User: The target is the bacterial ribosome maturation factor RimP: MEIKEERTGIELKFYNLCQKVAEEQNLKLYDVEYLPGSGELRVYIMDEKTGSAVLNDCVKVDRAFDSYLEEDWVPETLTLQVSSPGLFRKLNTLEHFEAAIGKEVKLQLGKQLGQLFAGAPKKIAGEKKIICLLEAVTVDNLSLKYKEFVFELPFQEVKKANLETNIRG

The starting minibinder is: EEEEEEEEEEEEVIEFLRERFRERREEPLSIEDAEELSELLEEEGNIEYIIFERDKNGNRYLNFPAPGGIIFRLKIETEQ

Structure prediction before any mutation:
């Protein structure tokens, strides 16, 4: 997983637009996905105080896009989704992982856990999908705990990550 | 008390949808009904996510999961 993602071209334009629109509505941009094959823009927003979004938040953001979607660079057949991040939100940025410290996360690995760590518990050594407690984050690694097993996992070994639970409600 | 209200709130959302579908089946939800549903979803606290979708023709839909994994997709009136 590359924790720093560089956006260029139309993806950067959409990212900057989504950031601007969210800020105008006093909301935080969680993530942006542009799918050029289907012409779909997915905007994930949240209220910073609650960590989620309600319908009115999404409606305000949708309406705020109206004038911007008429700009020359915007594809004419664009579809738009404005959504909350979700309880099992995808973790893509250092900020996302930092906010998940103290919570359980679900990780999809490129290799079996036992191939990465000889001391991995037998129950999970054969798994590429694990649920564990996130204890700390650096620019290079995740510090993780599964029962008694504590390990440092480089981001490059992670294919996908999601929040699994909110232990600190 | 808040932990025990989850099932009651889910029942309220289900009942709201049941009444709405019985009365105005196949018709878009008004903005007022969508706001009421949004309030019920907010009170539930366990809704996984919501999606407000605009299609290529300007139609708007509210998407959300219900308990049991069923995905609701409800057309919303967009004129005020």
């Amino acid at each position: 997983m590359e924790i720093k993602e560089e956006r260029t071209g139309i993806e950067l334009k959409f990212y900057n637009l989504c950031q601007k629109v969210a800020e105008e509505q006093n909301l935080k941009l969680y993530d942006v996905e542009y799918l050029p094959g289907s012409g779909e823009l997915r905007v994930y927003i949240m209220d910073e105080k609650t960590g989620s979004a309600v319908l009115n938040d999404c409606v305000k953001v949708d309406r705020a896009f109206d004038s911007y979607l008429e700009e020359d660079w915007v594809p004419e057949t664009l579809t738009l989704q404005v959504s909350s991040p979700g309880l099992f939100r995808k973790l893509n940025t250092l900020e996302h992982f930092e906010a998940a410290i103290g919570k359980e996360v679900k990780l999809q690995l490129g290799k079996q856990l036992g191939q990465l760590f000889a001391g991995a518990p037998k129950k999970i050594a054969g798994e590429k999908k694990i649920i564990c407690l996130l204890e700390a984050v650096t620019v290079d690694n995740l510090s993780l705990k599964y029962k008694e097993f504590v390990f440092e996992l480089p981001f490059q070994e992670v294919k996908k990550a999601n929040l699994e639970t909110n232990i600190r409600g | 008390e808040e932990e025990e209200e989850e099932e009651e709130e889910e029942e309220e959302v289900i009942e709201f949808l049941r009444e709405r579908f019985r009365e105005r089946r196949e018709e878009p939800l008004s903005i007022e009904d969508a706001e009421e549903l949004s309030e019920l979803l907010e009170e539930e606290g366990n809704i996984e996510y919501i999606i407000f979708e605009r299609d290529k023709n300007g139609n708007r839909y509210l998407n959300f999961p219900a308990p049991g994994g069923i995905i609701f997709r409800l057309k919303i009136e967009t004129e005020q």

Advisor: All structures and outcomes here are computed predictions, not laboratory measurements.

User: What do the binder substitutions I50F and R54H do in the first trial?

Advisor: The variant scores below the starting design, which remains the template. Phe50 still touches target Val54, Leu55 and Cys58, but loses Ile50's backbone hydrogen bonds to Ser84. His54 hydrogen-bonds to target Asp62, whereas the longer, positively charged Arg54 forms salt bridges with both Asp62 and Asp66. Either loss could matter.

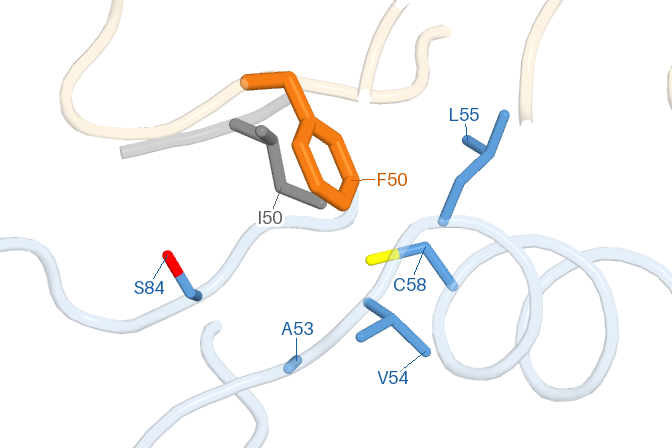
Binder I50F near target Val54, Leu55, Cys58 and Ser84, with the old side chain gray, the new orange and target residues blue. The close-ups each come from a single predicted structure, whose polar contacts are dashed; the text counts only contacts that most of the models share.

User: What about I31D with Y49L?

Advisor: The modelled interface deteriorates sharply. Binder position 31 has no stable contact before or after. Leu49 rests against target Ser83 and Ser84, where Tyr49 only grazes the surface, but neighboring Ile50 loses its contact with target Val54 and its backbone pairing with Ser84. Disturbing this loop may outweigh the added packing.

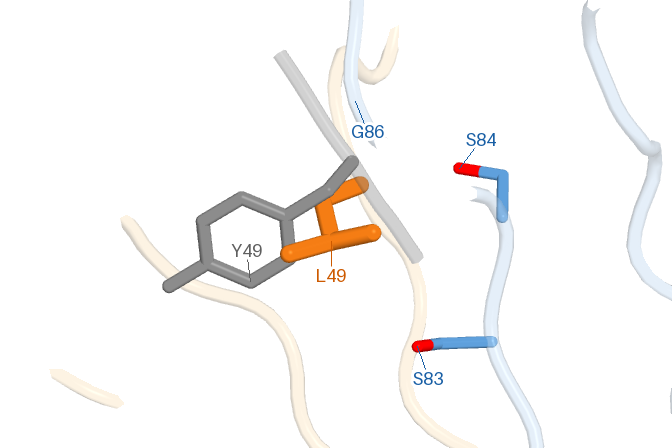
Binder Y49L with target Ser83, Ser84 and Gly86.

User: And E48F, R54Y and K56Y?

Advisor: These score far below the template, and the binder cannot be placed reliably. In the template, Glu48 contacts target Leu87 and Phe88, Arg54 pairs with target Asp62 and Asp66, and Lys56 touches target Thr77 and Thr79. Tyrosine cannot replace arginine's salt bridges, though all three aromatic replacements may contribute.

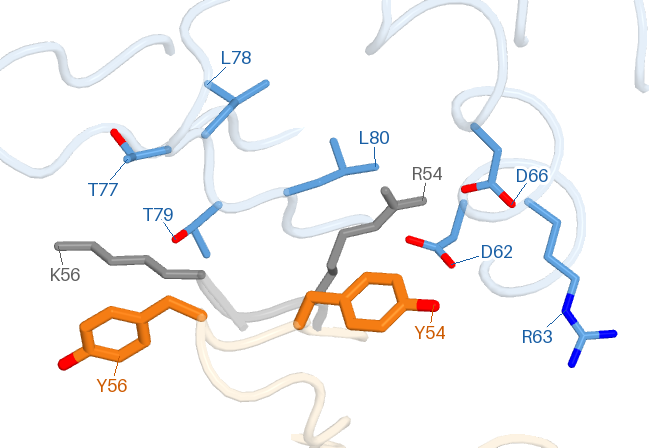
Binder substitutions R54Y and K56Y, with target Asp62, Asp66, Thr77 and Thr79.

User: How do E42K, F52L and R60A fare?

Advisor: They are computed to be strongly unfavorable, leaving no dependable binding geometry. Binder Glu42 only brushes target Val54, so likelier causes are shrinking Phe52, which lies against target Leu55, Cys58, Val59 and Asp62, and removing binder Arg60's salt bridges to Asp62 and Asp66.

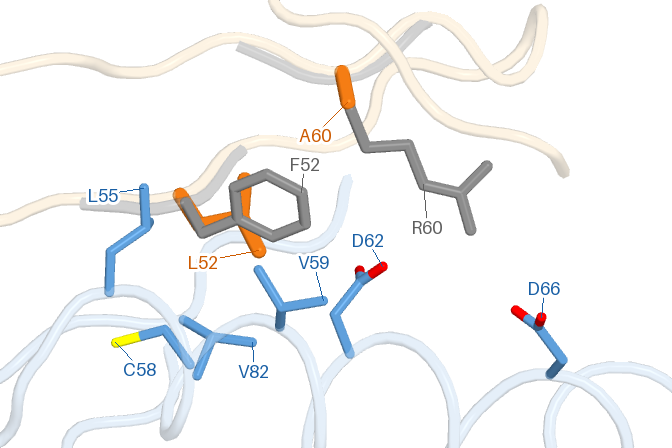
Binder substitutions F52L and R60A, with target Leu55, Cys58, Val59, Asp62 and Asp66.

User: What happens with E53P and R60W?

Advisor: The interface deteriorates severely in the model, and the binder's placement becomes uncertain. Binder Glu53 normally touches target Gln81 from a strand whose backbone pairs with target Leu80 and Val82. Proline may distort that strand, while tryptophan lacks the charge Arg60 offers the target's aspartates.

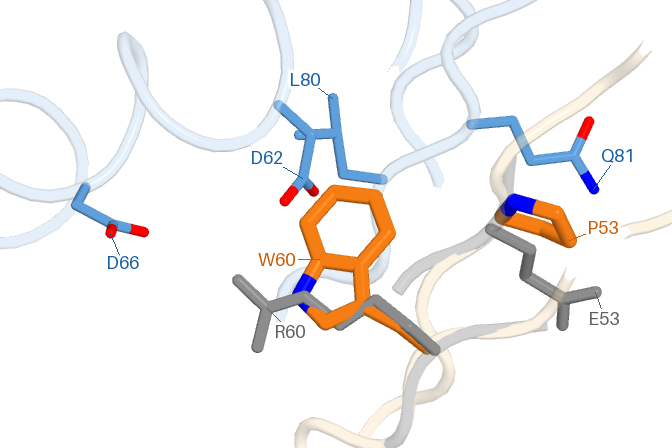
Binder E53P and R60W laid onto the template's pose, beside target Asp62, Asp66, Leu80 and Gln81.

User: What about S38K, I47M and E48N?

Advisor: This trial scores far below the template, with no trustworthy arrangement of the complex. Beforehand, binder Ser38 touches target Leu55, while binder Ile47 skims target Leu87 and Glu48 bonds to its backbone. A long, charged lysine may fit poorly beside Leu55, but the cause is unresolved.

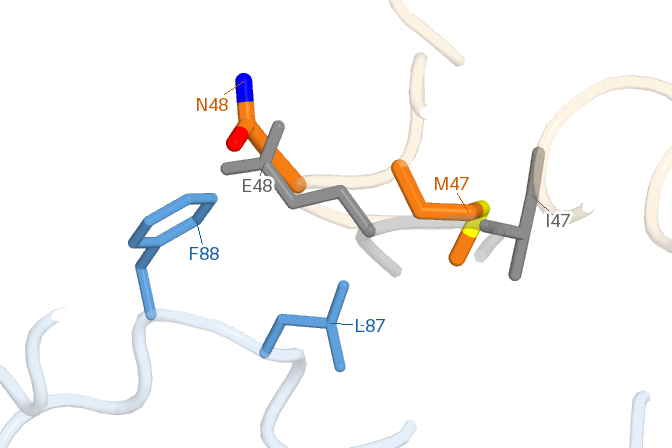
Binder substitutions I47M and E48N, with target Leu87 and Phe88.

User: And F52L paired with D55S?

Advisor: The pair is computed to be unfavorable. Leu52 keeps the backbone bond to target Val82 and most of Phe52's contacts, but no longer reaches target Leu55. Binder position 55 hardly meets target Thr79 either way, suggesting that the aromatic ring's broader coverage is what is missed.

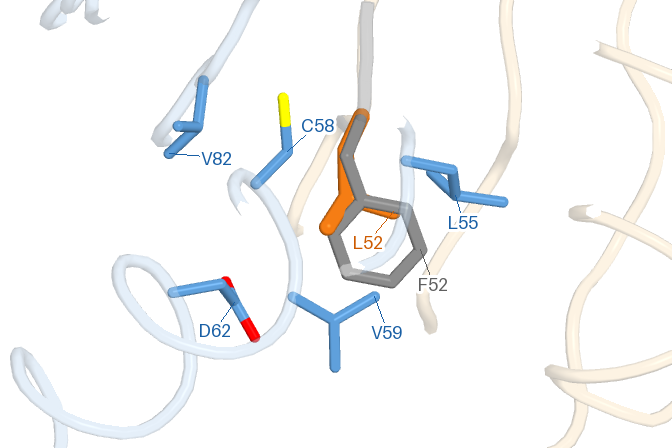
Binder F52L with target Leu55, Cys58, Val59, Asp62 and Val82.

User: What do E42Y, E48R and L62Y do?

Advisor: The modelled interface deteriorates. Arg48 loses Glu48's backbone bond to target Leu87 and its packing against Phe88. Binder Tyr62 only grazes target Leu55, which Leu62 sits against, and Tyr42 merely skims target Ser52 and Ala53. The larger side chains apparently fit less closely.

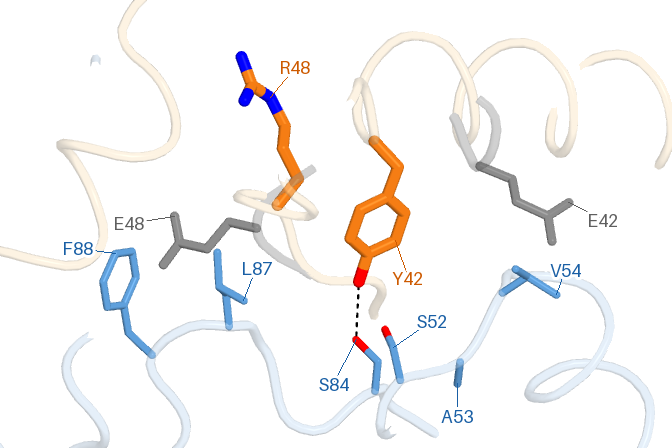
Binder E42Y and E48R with target Ser52, Ala53, Leu87 and Phe88.

User: How about A34V and I50L?

Advisor: They score far below the template. Val34, like alanine, only brushes target Leu55. Leu50 gives up Ile50's packing against target Val54, Leu55 and Cys58 and its bonds to Ser84, and the binder shifts. Isoleucine branches closer to the backbone, a shape that may suit this patch, although Val34 could also drive the shift.

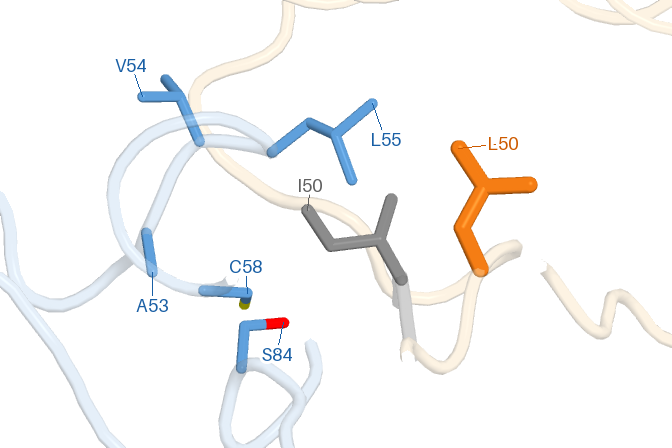
Binder I50L with target Val54, Leu55, Cys58 and Ser84.

User: What comes of E10M, E39D and F52Y?

Advisor: The modelled interface improves, and this variant becomes the template. Tyr52 preserves Phe52's contacts with target Leu55, Cys58, Val59 and Asp62 and its backbone bond to Val82. A ring bearing a hydroxyl may suit this partly polar surface, but no new hydrogen bond appears. Binder helix positions 10 and 39 make no lasting contact before or after, so contacts do not reveal which substitution helps.

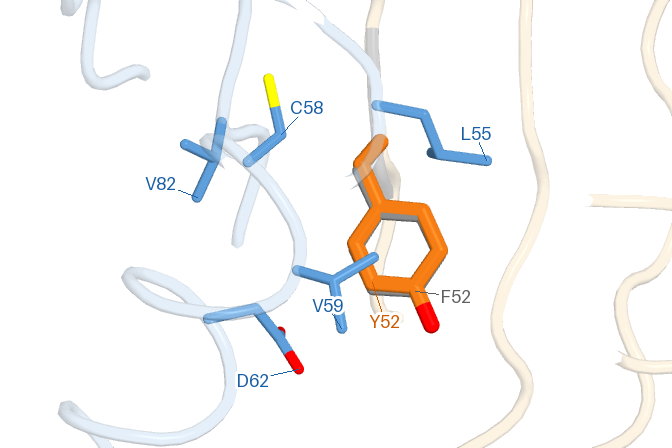
Binder F52Y with target Leu55, Cys58, Val59, Asp62 and Val82.

User: On that template, what about E48D, K56H and P67L?

Advisor: The variant scores about level, so the template stays. Asp48 keeps Glu48's contacts and adds hydrogen bonds to the backbone of target Leu87 and Phe88. His56 settles against target Thr77, which Lys56 only grazes, and binder position 67 remains unengaged. The added contacts bring no net predicted benefit.

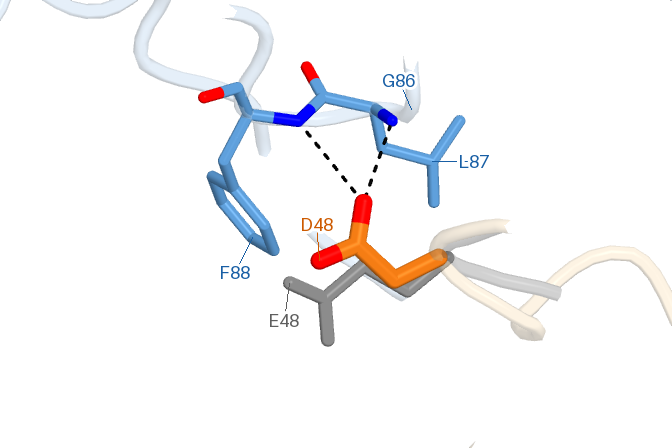
Binder E48D with target Gly86, Leu87 and Phe88.

User: And E6A with Y52R?

Advisor: That combination is computed to be highly unfavorable, and no reliable placement emerges. Binder Glu6 has no stable target contact to lose, so suspicion falls on Arg52. A flexible, charged chain probably replaces the ring poorly against target Leu55, Cys58 and Val59, even with Asp62 nearby.

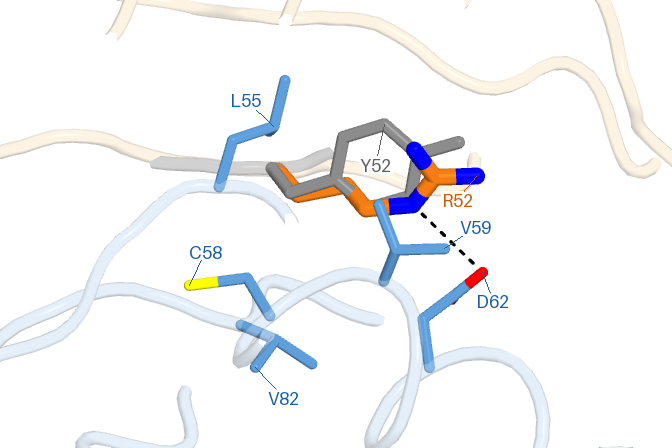
Binder substitution Y52R, with target Leu55, Cys58, Val59 and Asp62.

User: What do E6H and F64M do?

Advisor: They score above the template and are carried forward. Neither binder position, 6 in the first helix or 64 in the second strand, holds a target contact before or after. Elsewhere, binder Ile31 gains contact with target Val59, and binder Glu35 with target Val54 and Leu55, while binder Ser38, Glu42 and Ile51 lose contacts. The benefit may be indirect, through a resettling of the binder's second helix.

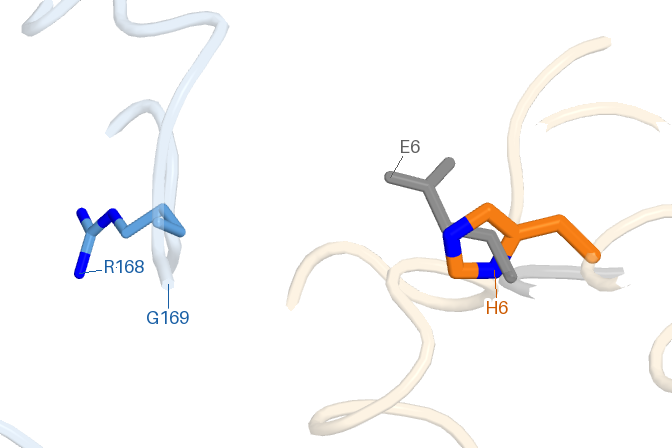
Binder E6H with target Arg168 and Gly169.

User: How do E3R, E48D and P67L fare?

Advisor: The modelled interface deteriorates greatly. Asp48 again adds bonds to target Leu87 and Phe88, Leu67 now brushes target Ile167, and binder position 3 stays unengaged. However, binder Ile31 loses target Val59, and binder Glu35 loses target Val54 and a hydrogen bond to Asn56's backbone. Looser helix packing may explain the drop.

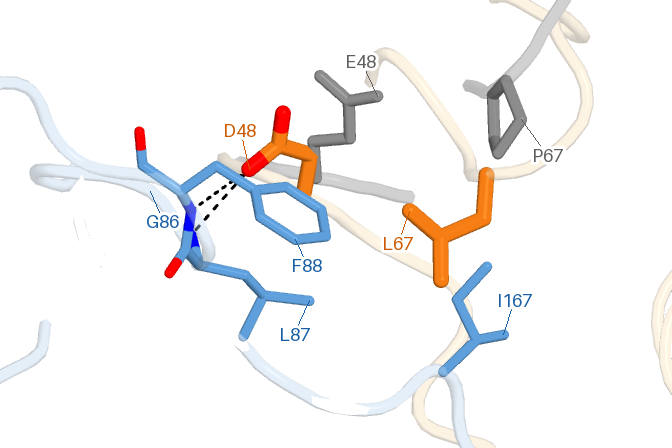
Binder E48D and P67L with target Leu87, Phe88 and Ile167.

User: What about E35Y, I50L and K56N?

Advisor: This variant falls far below the template. Leu50 keeps the bonds to target Ser84 this time but misses Cys58. Tyr35 contacts target Leu55 and Asn56 but gives up Val54, while binder Asn56 gains contacts with target Thr77 and Leu78. Both I50L variants lose packing against Cys58, which suggests a preference for isoleucine without isolating it.

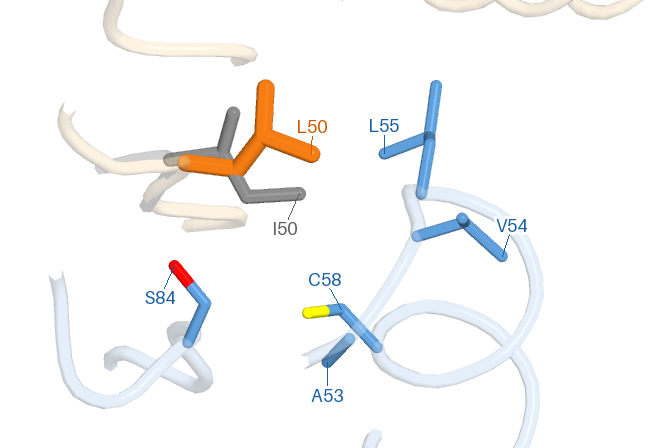
Binder I50L with target Val54, Leu55, Cys58 and Ser84.

User: And I47Y with L62M?

Advisor: Together they are computed to be very unfavorable. Binder Met62 retains Leu62's contact with target Leu55, while Tyr47 loses Ile47's light touch on target Leu87. Binder Glu48 also loses its backbone bond there, and binder Ile31 and Glu35 shed packing, so the disturbance seems to spread beyond the substituted sites.

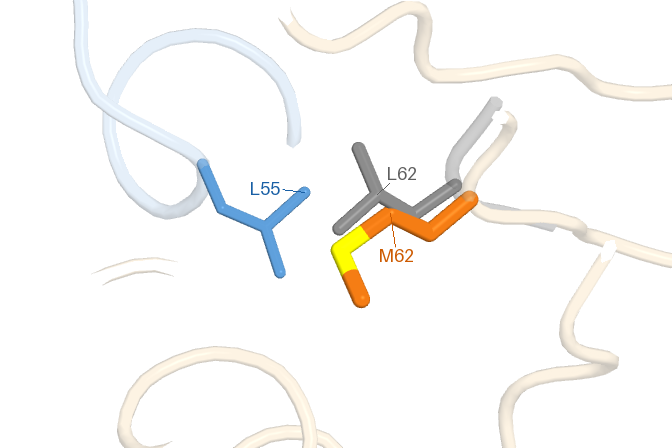
Binder L62M with target Leu55.

User: What happens with E3R, V13A and E48D?

Advisor: The result is essentially unchanged, and the template stays. Binder helix positions 3 and 13 remain without stable contacts. Asp48 adds packing against target Gly86 and Leu87 and bonds to the backbone of Leu87 and Phe88. E3R and E48D are thus tolerated here, hinting that their earlier drop involves P67L, though that substitution is tolerated in another combination.

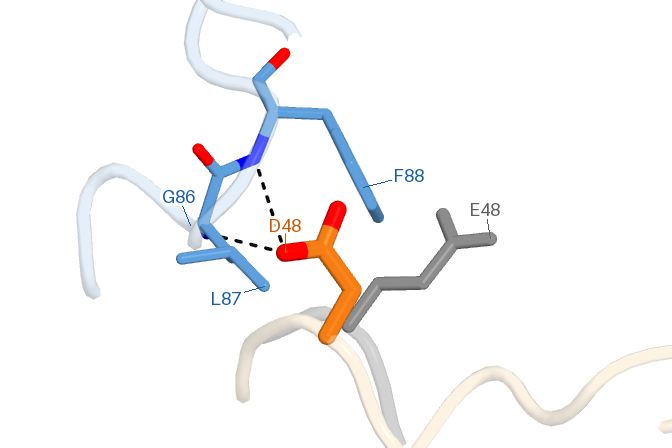
Binder E48D with target Gly86, Leu87 and Phe88.

User: Which design is best overall?

Advisor: The template carrying E6H, E10M, E39D, F52Y and F64M, which scores above the start and has a confidently predicted interface: EEEEEHEEEMEEVIEFLRERFRERREEPLSIEDAEELSDLLEEEGNIEYIIYERDKNGNRYLNMPAPGGIIFRLKIETEQ

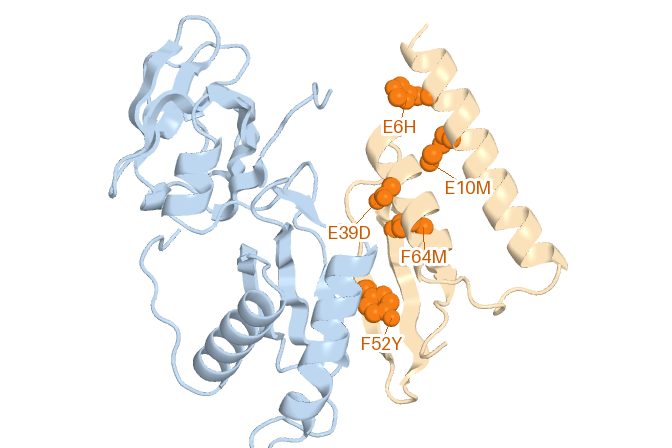
The whole final complex, with the target pale blue, the binder pale orange and side chains differing from the start as orange spheres.

User: What does this target want from a binder?

Advisor: The predictions favor a binder whose backbone at positions 48, 50, 52 and 54 pairs with target Leu87, Ser84, Val82 and Leu80, respectively. They favor isoleucine at 50 and an aromatic ring at 52 over the target's hydrophobic patch of Val54, Leu55, Cys58 and Val59, supported by binder Ile31, Glu35 and Leu62. Arginines at binder positions 54 and 60 complement target Asp62 and Asp66, and either glutamate or aspartate can serve at 48.

They disfavor removing those arginines, reshaping Ile50, putting leucine or arginine at 52, or placing proline in the pairing strand. Because every trial combines substitutions, these preferences are inferences. Extra contacts alone do not ensure better predicted binding, especially when existing backbone pairing or helix packing is lost.